# Editing an antibody Fv against a carrier domain-containing protein

The target was a carrier domain-containing protein from the Terrabacteria group.

Target sequence: MNAVRETVALVLGLDVSDVSASTSPETAPAWDSVRFVELVFALEDRLGFQFTFDEIARMCSVADIERALEIRSKEEPTAT

Starting Fv, with heavy (HC) and light (LC) chains each numbered sequentially: VH: EVQLQESGTELVKPGASVKISCKASGYTYTYYDMHWVKQRPEQGLEWIGYIDMDRGTTKYNEKFKVKATLTADQSSSTAYMQLNSLTSEDSAVYFCKRQPYSSDGLEYWGQGTTLTVSS VL: DIELTQSPSSLSASLGGKVTITCKASQDVFNLVGWYQHKPGKGPRLLIHYTGRLLPGIPSRFRGSGSGRDYSFSISNLEGGDIATYYCLQVLQGYTFGGGTKLEIK

Here is the predicted structure of the unmutated complex.
Amino acid sequence: MNAVRETVALVLGLDVSDVSASTSPETAPAWDSVRFVELVFALEDRLGFQFTFDEIARMCSVADIERALEIRSKEEPTAT
Amino acid sequence: EVQLQESGTELVKPGASVKISCKASGYTYTYYDMHWVKQRPEQGLEWIGYIDMDRGTTKYNEKFKVKATLTADQSSSTAYMQLNSLTSEDSAVYFCKRQPYSSDGLEYWGQGTTLTVSS
Amino acid sequence: DIELTQSPSSLSASLGGKVTITCKASQDVFNLVGWYQHKPGKGPRLLIHYTGRLLPGIPSRFRGSGSGRDYSFSISNLEGGDIATYYCLQVLQGYTFGGGTKLEIK
Repeated sequence: MNAVRETVALVLGLDVSDVSASTSPETAPAWDSVRFVELVFALEDRLGFQFTFDEIARMCSVADIERALEIRSKEEPTAT
Repeated sequence: EVQLQESGTELVKPGASVKISCKASGYTYTYYDMHWVKQRPEQGLEWIGYIDMDRGTTKYNEKFKVKATLTADQSSSTAYMQLNSLTSEDSAVYFCKRQPYSSDGLEYWGQGTTLTVSS
Repeated sequence: DIELTQSPSSLSASLGGKVTITCKASQDVFNLVGWYQHKPGKGPRLLIHYTGRLLPGIPSRFRGSGSGRDYSFSISNLEGGDIATYYCLQVLQGYTFGGGTKLEIK
């Protein structure tokens, strides 16, 4: 949770205390396509994994990013 | 294992409506969105939209916002797509697709439902 | 809305040959491009994502490259099993498929 909001604050040039679950392109004008892509890659670098295309396509807010991580933490083992 | 079973082939008349189903098994269905994709031989693939299987909320490609309605029944782990006011342009194969697992990116597709709209 | 213009719409090639398909986006999509294979009678299969990253189990004779608005996909050492329609996909804003390329092998 804090790692996500710290990264969002860093990429968008915000104070971390101003980043909330509702932070989105509609509440933070700096969140344009360029900064969105920078945010995705910064999160991947910090968290140590790559998002799927479906996760990226749904990332419309901090809440969406945090939900993607929540689901990853609960994901069922892949059949082998 | 993950399985997506779609409803069978449909033959319908212009102006009618049809409801296509996609029954999910082998995974926790509330974790993954269900997507719908239209395939026509001459026009290729088009993304229709998705439904959040947990919340029931939807997002549509603007082209399909009036044509399609996506719903889900959690008690039966089934996603539905209703297509309204059918025309020959709606004749296509319709796939449901489950959002891939985050860990390996593997996608799962239904077998496709062929819809034919003719008089 | 982002459009993808895929070329060519169809092509024929020989077994063991090589083909290249291009995909031009209406705006920069920042390498968020994937490539699908769709064989008759089966569901589509994602081969490549992030421009050039192969999904697990996809042989290295499939290759993607590009940046900005211009992306390409190639298949080397063509096999009969490669007969399919291939689509590019962008995910920067929603989902947009290219128009598809039907590959025939003679």

Every structure and outcome here was predicted by computation, and none was confirmed by experiment.

## Variant 1

With HC S102->T and HC S103->G in CDR-H3, predicted affinity was maintained, and the starting design remained the incumbent. Threonine kept the contacts with target R72 and E75 but lost a hydrogen bond to target E55. Glycine gave up its position's hydrogen bonds to target E75, which appeared dispensable in this pairing.

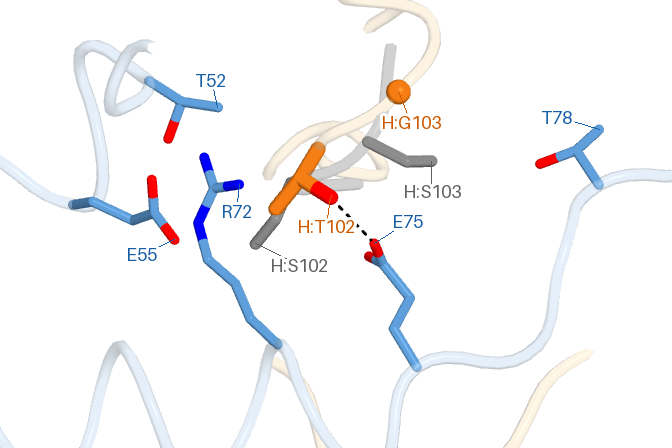
HC S102->T and HC S103->G near target E55, R72 and E75, with old side chains gray, new ones orange and target residues blue. In every panel, a dashed line is a polar contact in that particular model; some don't hold up in repeat predictions, and the text doesn't count them.

## Variant 2

Modelled affinity after LC F30->Y in CDR-L1 stood level with the incumbent's, and the edit was not kept. Both rings lay against target V34 and V37, so the added hydroxyl apparently mattered little to this hydrophobic helical patch.

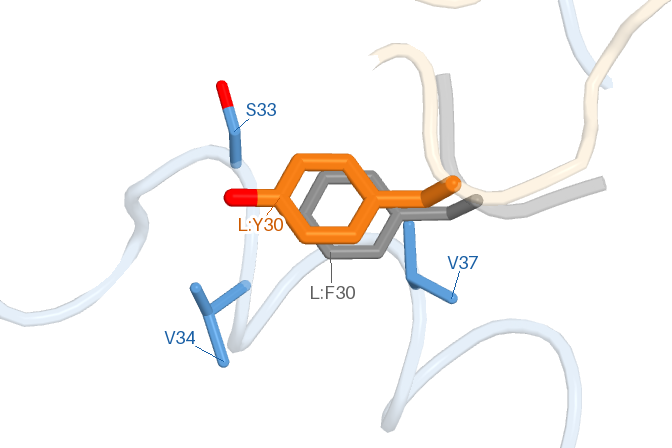
LC F30->Y beside target S33, V34 and V37.

## Variant 3

For HC P100->K in CDR-H3 with LC F30->R in CDR-L1, predicted binding worsened. Lysine still touched target T52 but replaced proline's packing against target D54 with a backbone hydrogen bond. Arginine still reached target V34 and V37. Either a less rigid loop or a charge against the valines could have been responsible.

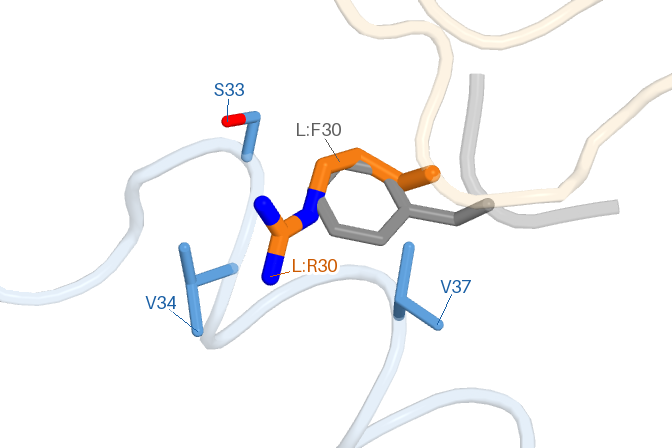
LC F30->R beside target S33, V34 and V37.

## Variant 4

With LC V33->W in CDR-L1 and LC L92->Y in CDR-L3, computed affinity decreased. Tryptophan, like valine, only grazed target F53, while tyrosine turned a marginal contact with target S33 into packing and a hydrogen bond. These contacts did not explain the decline.

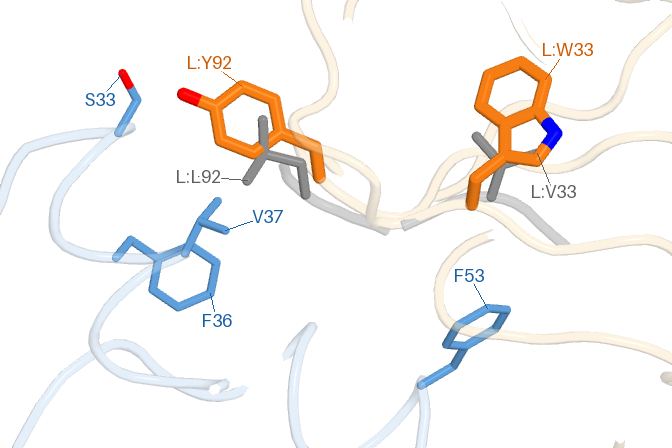
LC V33->W and LC L92->Y with target S33, F36, V37 and F53.

## Variant 5

Predicted affinity after HC Y50->F in CDR-H2 and LC Y95->L in CDR-L3 stood above the incumbent's, and both edits were carried forward. Phenylalanine preserved the packing against target R58. Leucine stayed on target A57 but lost tyrosine's hydrogen bond and packing with target D54.

Elsewhere, HC D52 gained a salt bridge to target R67, and HC K59 a hydrogen bond to the backbone of target A57. The smaller side chains may have let the surfaces settle together, though neither edit was tested alone.

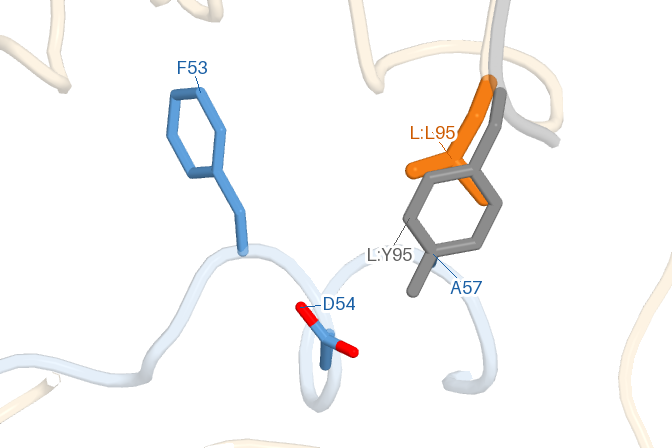
LC Y95->L near target F53, D54 and A57.

## Variant 6

For HC R55->T in CDR-H2 with LC F30->N in CDR-L1, modelled binding worsened. Threonine removed a positive charge near target R67, but also the packing against it. Asparagine touched target V37 and no longer V34. Lost packing at either site probably outweighed any relief from repulsion.

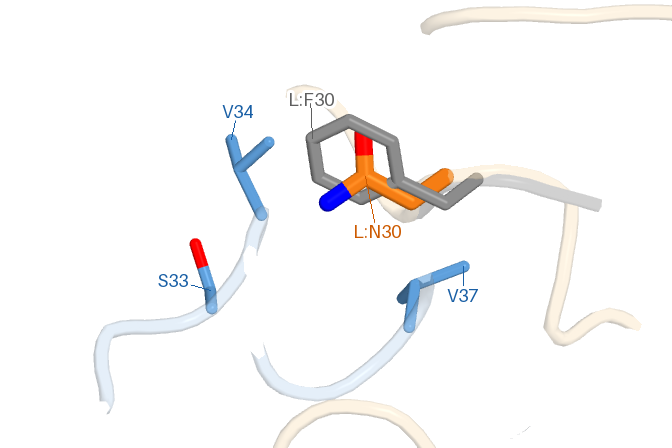
LC F30->N beside target S33, V34 and V37.

## Variant 7

With HC D52->N in CDR-H2 and HC Y101->G in CDR-H3, predicted affinity decreased sharply. Aspartate had formed salt bridges with target R58 and R67, whereas neutral asparagine only hydrogen-bonded to R67. Glycine lost the ring's packing against target E75 and may have loosened the loop. The two effects could not be separated.

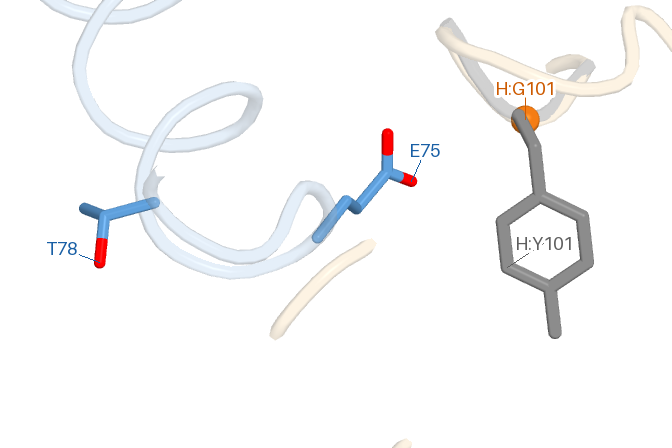
HC Y101->G near target E75 and T78.

## Variant 8

Computed affinity after HC K97->E in CDR-H3 stood far below the incumbent's. Lysine's salt bridge with target D54 gave way to two neighboring negative charges, and HC H35 lost its hydrogen bond to the same aspartate. This lone edit suggested that target D54 needed a positive partner here.

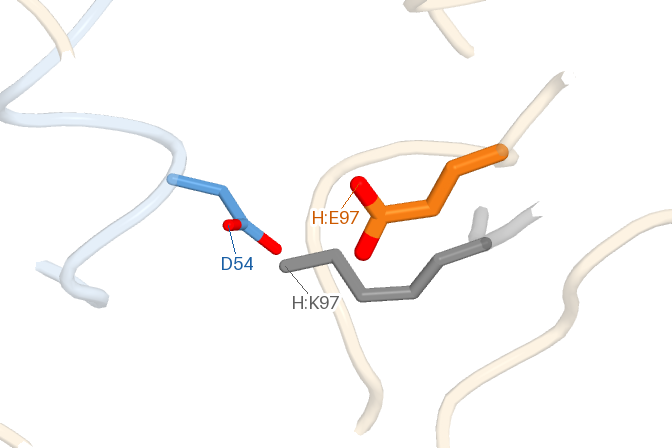
HC K97->E beside target D54.

## Variant 9

For HC Y32->F in CDR-H1 with LC G34->R in CDR-L1, predicted binding worsened greatly. Tyrosine had packed against target I71 and E75 and hydrogen-bonded to the latter, while glycine had just brushed target F53. The variant could not be placed reliably on the target, leaving its contacts unknown. Crowding by arginine and loss of the hydroxyl were both possible causes.

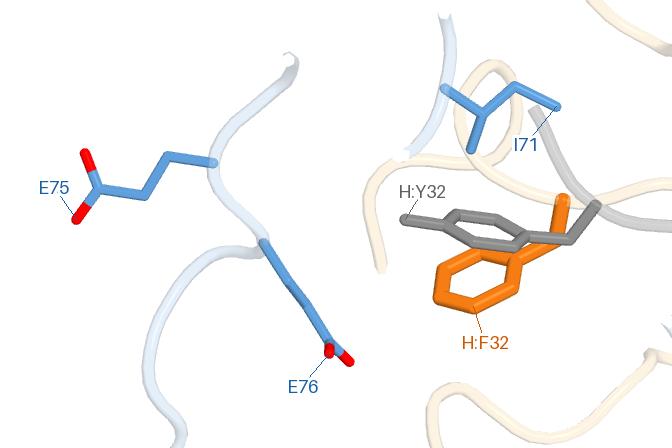
HC Y32->F with target I71, E75 and E76.

## Variant 10

With HC R55->Y in CDR-H2, expected affinity was maintained, and the incumbent stayed. Tyrosine lay against target R67 as arginine had, but without the like charge. That repulsion therefore seemed to cost little.

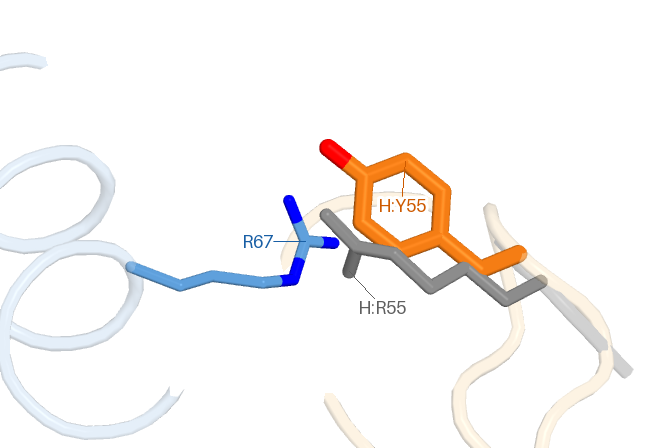
HC R55->Y beside target R67.

## Variant 11

Predicted affinity after HC Y31->L in CDR-H1 and HC S102->G in CDR-H3 stood below the incumbent's. Leucine held target K74 but lost I71. Glycine kept the backbone hydrogen bond to target E75 while losing serine's side-chain bond to it and the packing against target R72. Thinner coverage of this end of the helix, from either edit, was a plausible cause.

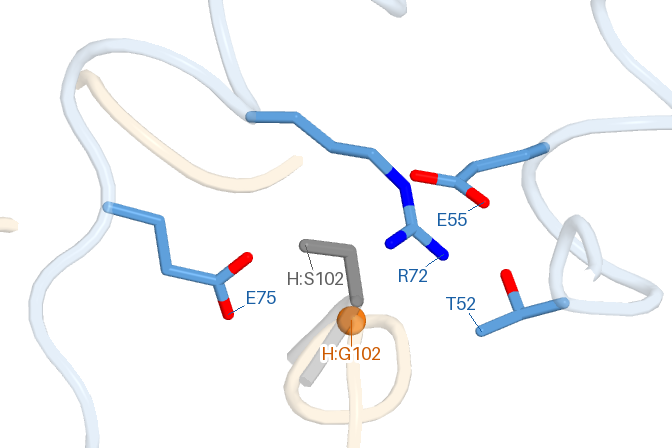
HC S102->G near target T52, E55, R72 and E75.

## Variant 12

For HC F50->N in CDR-H2 with LC R53->T in CDR-L2, modelled binding held steady, and neither edit was kept. The shorter side chains lost their packing against target R58 and Q50, respectively. New contacts elsewhere, including a salt bridge from HC R55 to target E70, may have compensated.

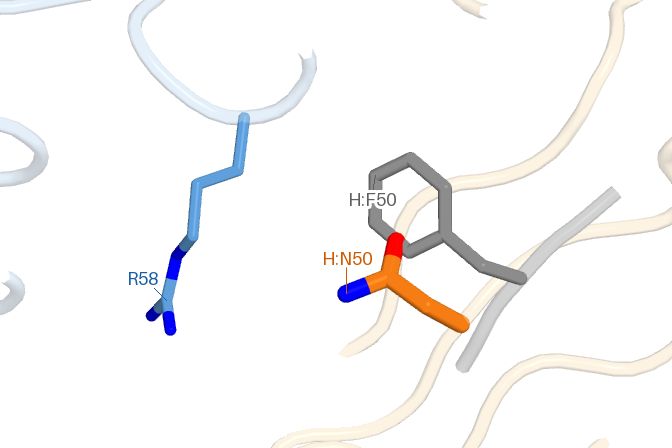
HC F50->N beside target R58.

## Variant 13

With LC L95->M in CDR-L3, predicted affinity increased, and this variant became the incumbent. Leucine had packed only against target A57, whereas methionine also reached target D54. Its longer, flexible side chain probably fitted this helix face better. LC V91 also gained packing against target I56, and HC R55 a salt bridge to target E70, although some other HC contacts lapsed.

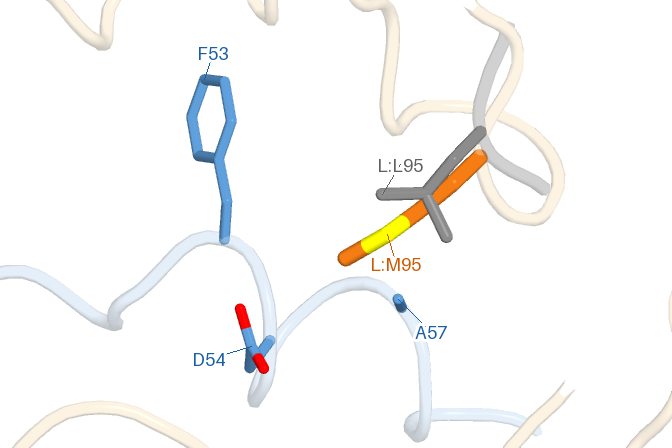
LC L95->M near target F53, D54 and A57.

## Variant 14

Computed affinity after HC Y29->S in CDR-H1 and LC R53->E in CDR-L2 stood above the incumbent's, and both edits were carried forward. Serine touched target E76, where tyrosine had made no lasting contact. Glutamate lost arginine's packing against target Q50 but still hydrogen-bonded to it, as an amide can both donate and accept. Neither edit could be credited alone.

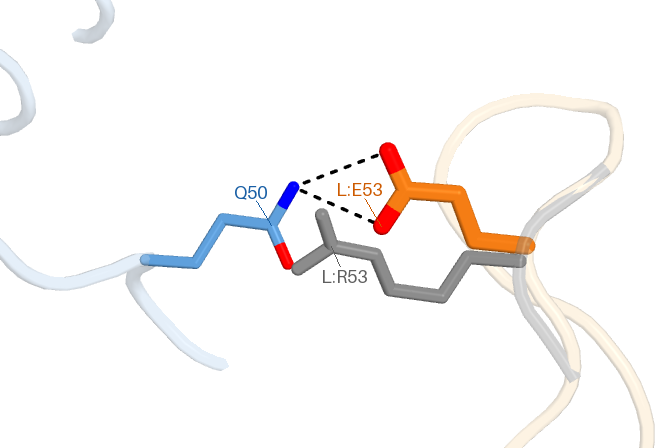
LC R53->E beside target Q50.

## Variant 15

For HC D54->N in CDR-H2 with LC H49->N in the framework, predicted binding held steady, leaving the incumbent in place. The HC salt bridge to target R67 became a hydrogen bond, and LC N49 kept histidine's packing against target F53. HC D52 still paired with target R67, perhaps making the second acid unnecessary.

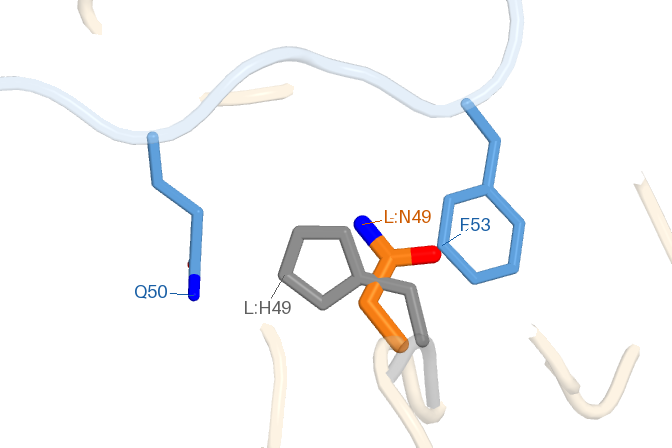
LC H49->N near target Q50 and F53.

## Variant 16

With HC Y27->M in CDR-H1, modelled affinity decreased steeply. Tyrosine had rested against target E76, while methionine found no stable contact. The binder shifted on the target, and HC H35 and HC K97 lost their bonds to target D54. The ring may have braced CDR-H1 in a shape that supported the wider interface.

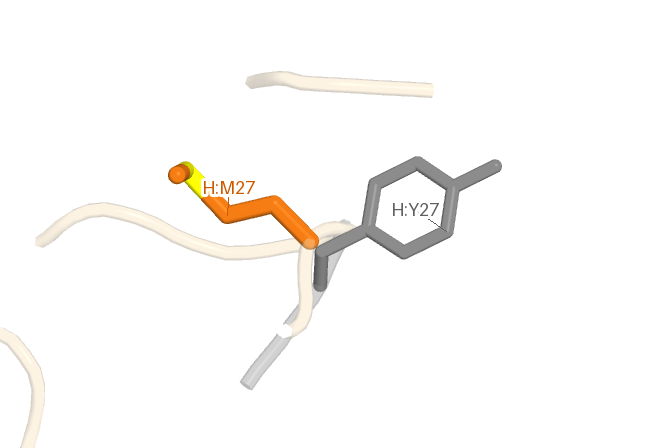
HC Y27->M with the old binder laid onto the new pose and no target residue close enough to draw.

## Variant 17

Predicted affinity after HC D104->S in CDR-H3 stood level with the incumbent's, and the edit was not kept. Both side chains only skimmed target T78, so the charge seemed to contribute little.

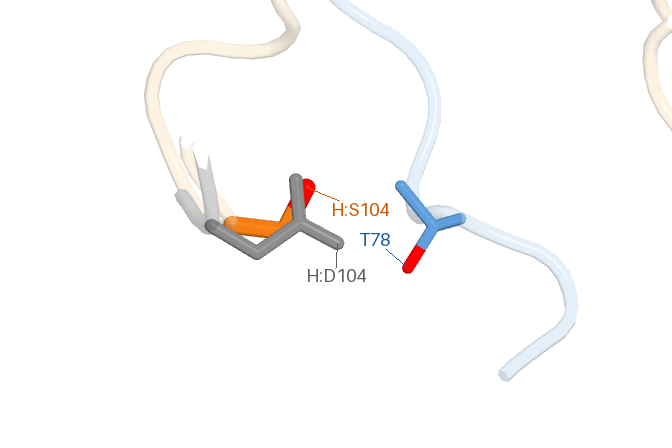
HC D104->S near target T78.

## The final design

Variant 14 was the best overall, with predicted binding far better than the starting design's. It carried HC Y29->S, HC Y50->F, LC R53->E and LC Y95->M.

Final sequence: VH: EVQLQESGTELVKPGASVKISCKASGYTSTYYDMHWVKQRPEQGLEWIGFIDMDRGTTKYNEKFKVKATLTADQSSSTAYMQLNSLTSEDSAVYFCKRQPYSSDGLEYWGQGTTLTVSS VL: DIELTQSPSSLSASLGGKVTITCKASQDVFNLVGWYQHKPGKGPRLLIHYTGELLPGIPSRFRGSGSGRDYSFSISNLEGGDIATYYCLQVLQGMTFGGGTKLEIK

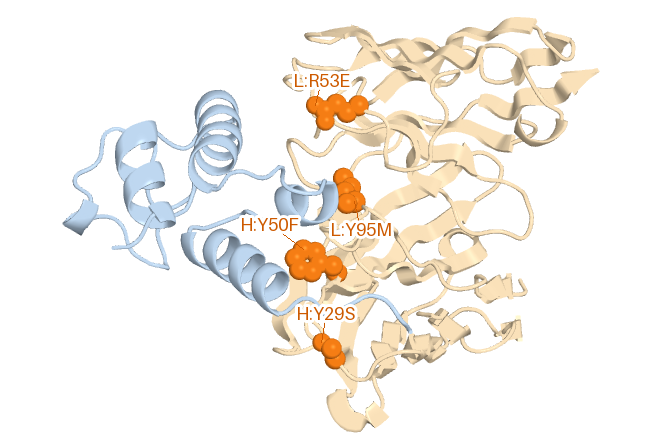
The final complex, with the target pale blue, the binder pale orange and side chains that differ from the start as orange spheres.

## What this target wanted from a binder

The predictions favored complementary charges: HC K97, supported by HC H35, against target D54, and the acids HC D33 and HC D52 against target R58, with HC D52 also reaching target R67.

They also favored nonpolar packing, with methionine over leucine at LC 95 against target D54 and A57, and an aromatic ring at LC 30 over target V34 and V37. LC Y50 and LC V91 covered target F53 and I56, though neither was edited. Near target E76, HC 27 did far better as tyrosine than as methionine. Serine at HC 29 and glutamate at LC 53 were favored as a pair.

The clearest changes to avoid were an acid at HC 97 and methionine in place of the HC 27 ring. On the weaker evidence of paired edits, the predictions also disfavored neutralizing HC D52, polar replacements for the LC 30 ring, glycine at HC 101 or 102, and bulky side chains at LC 33 or 34.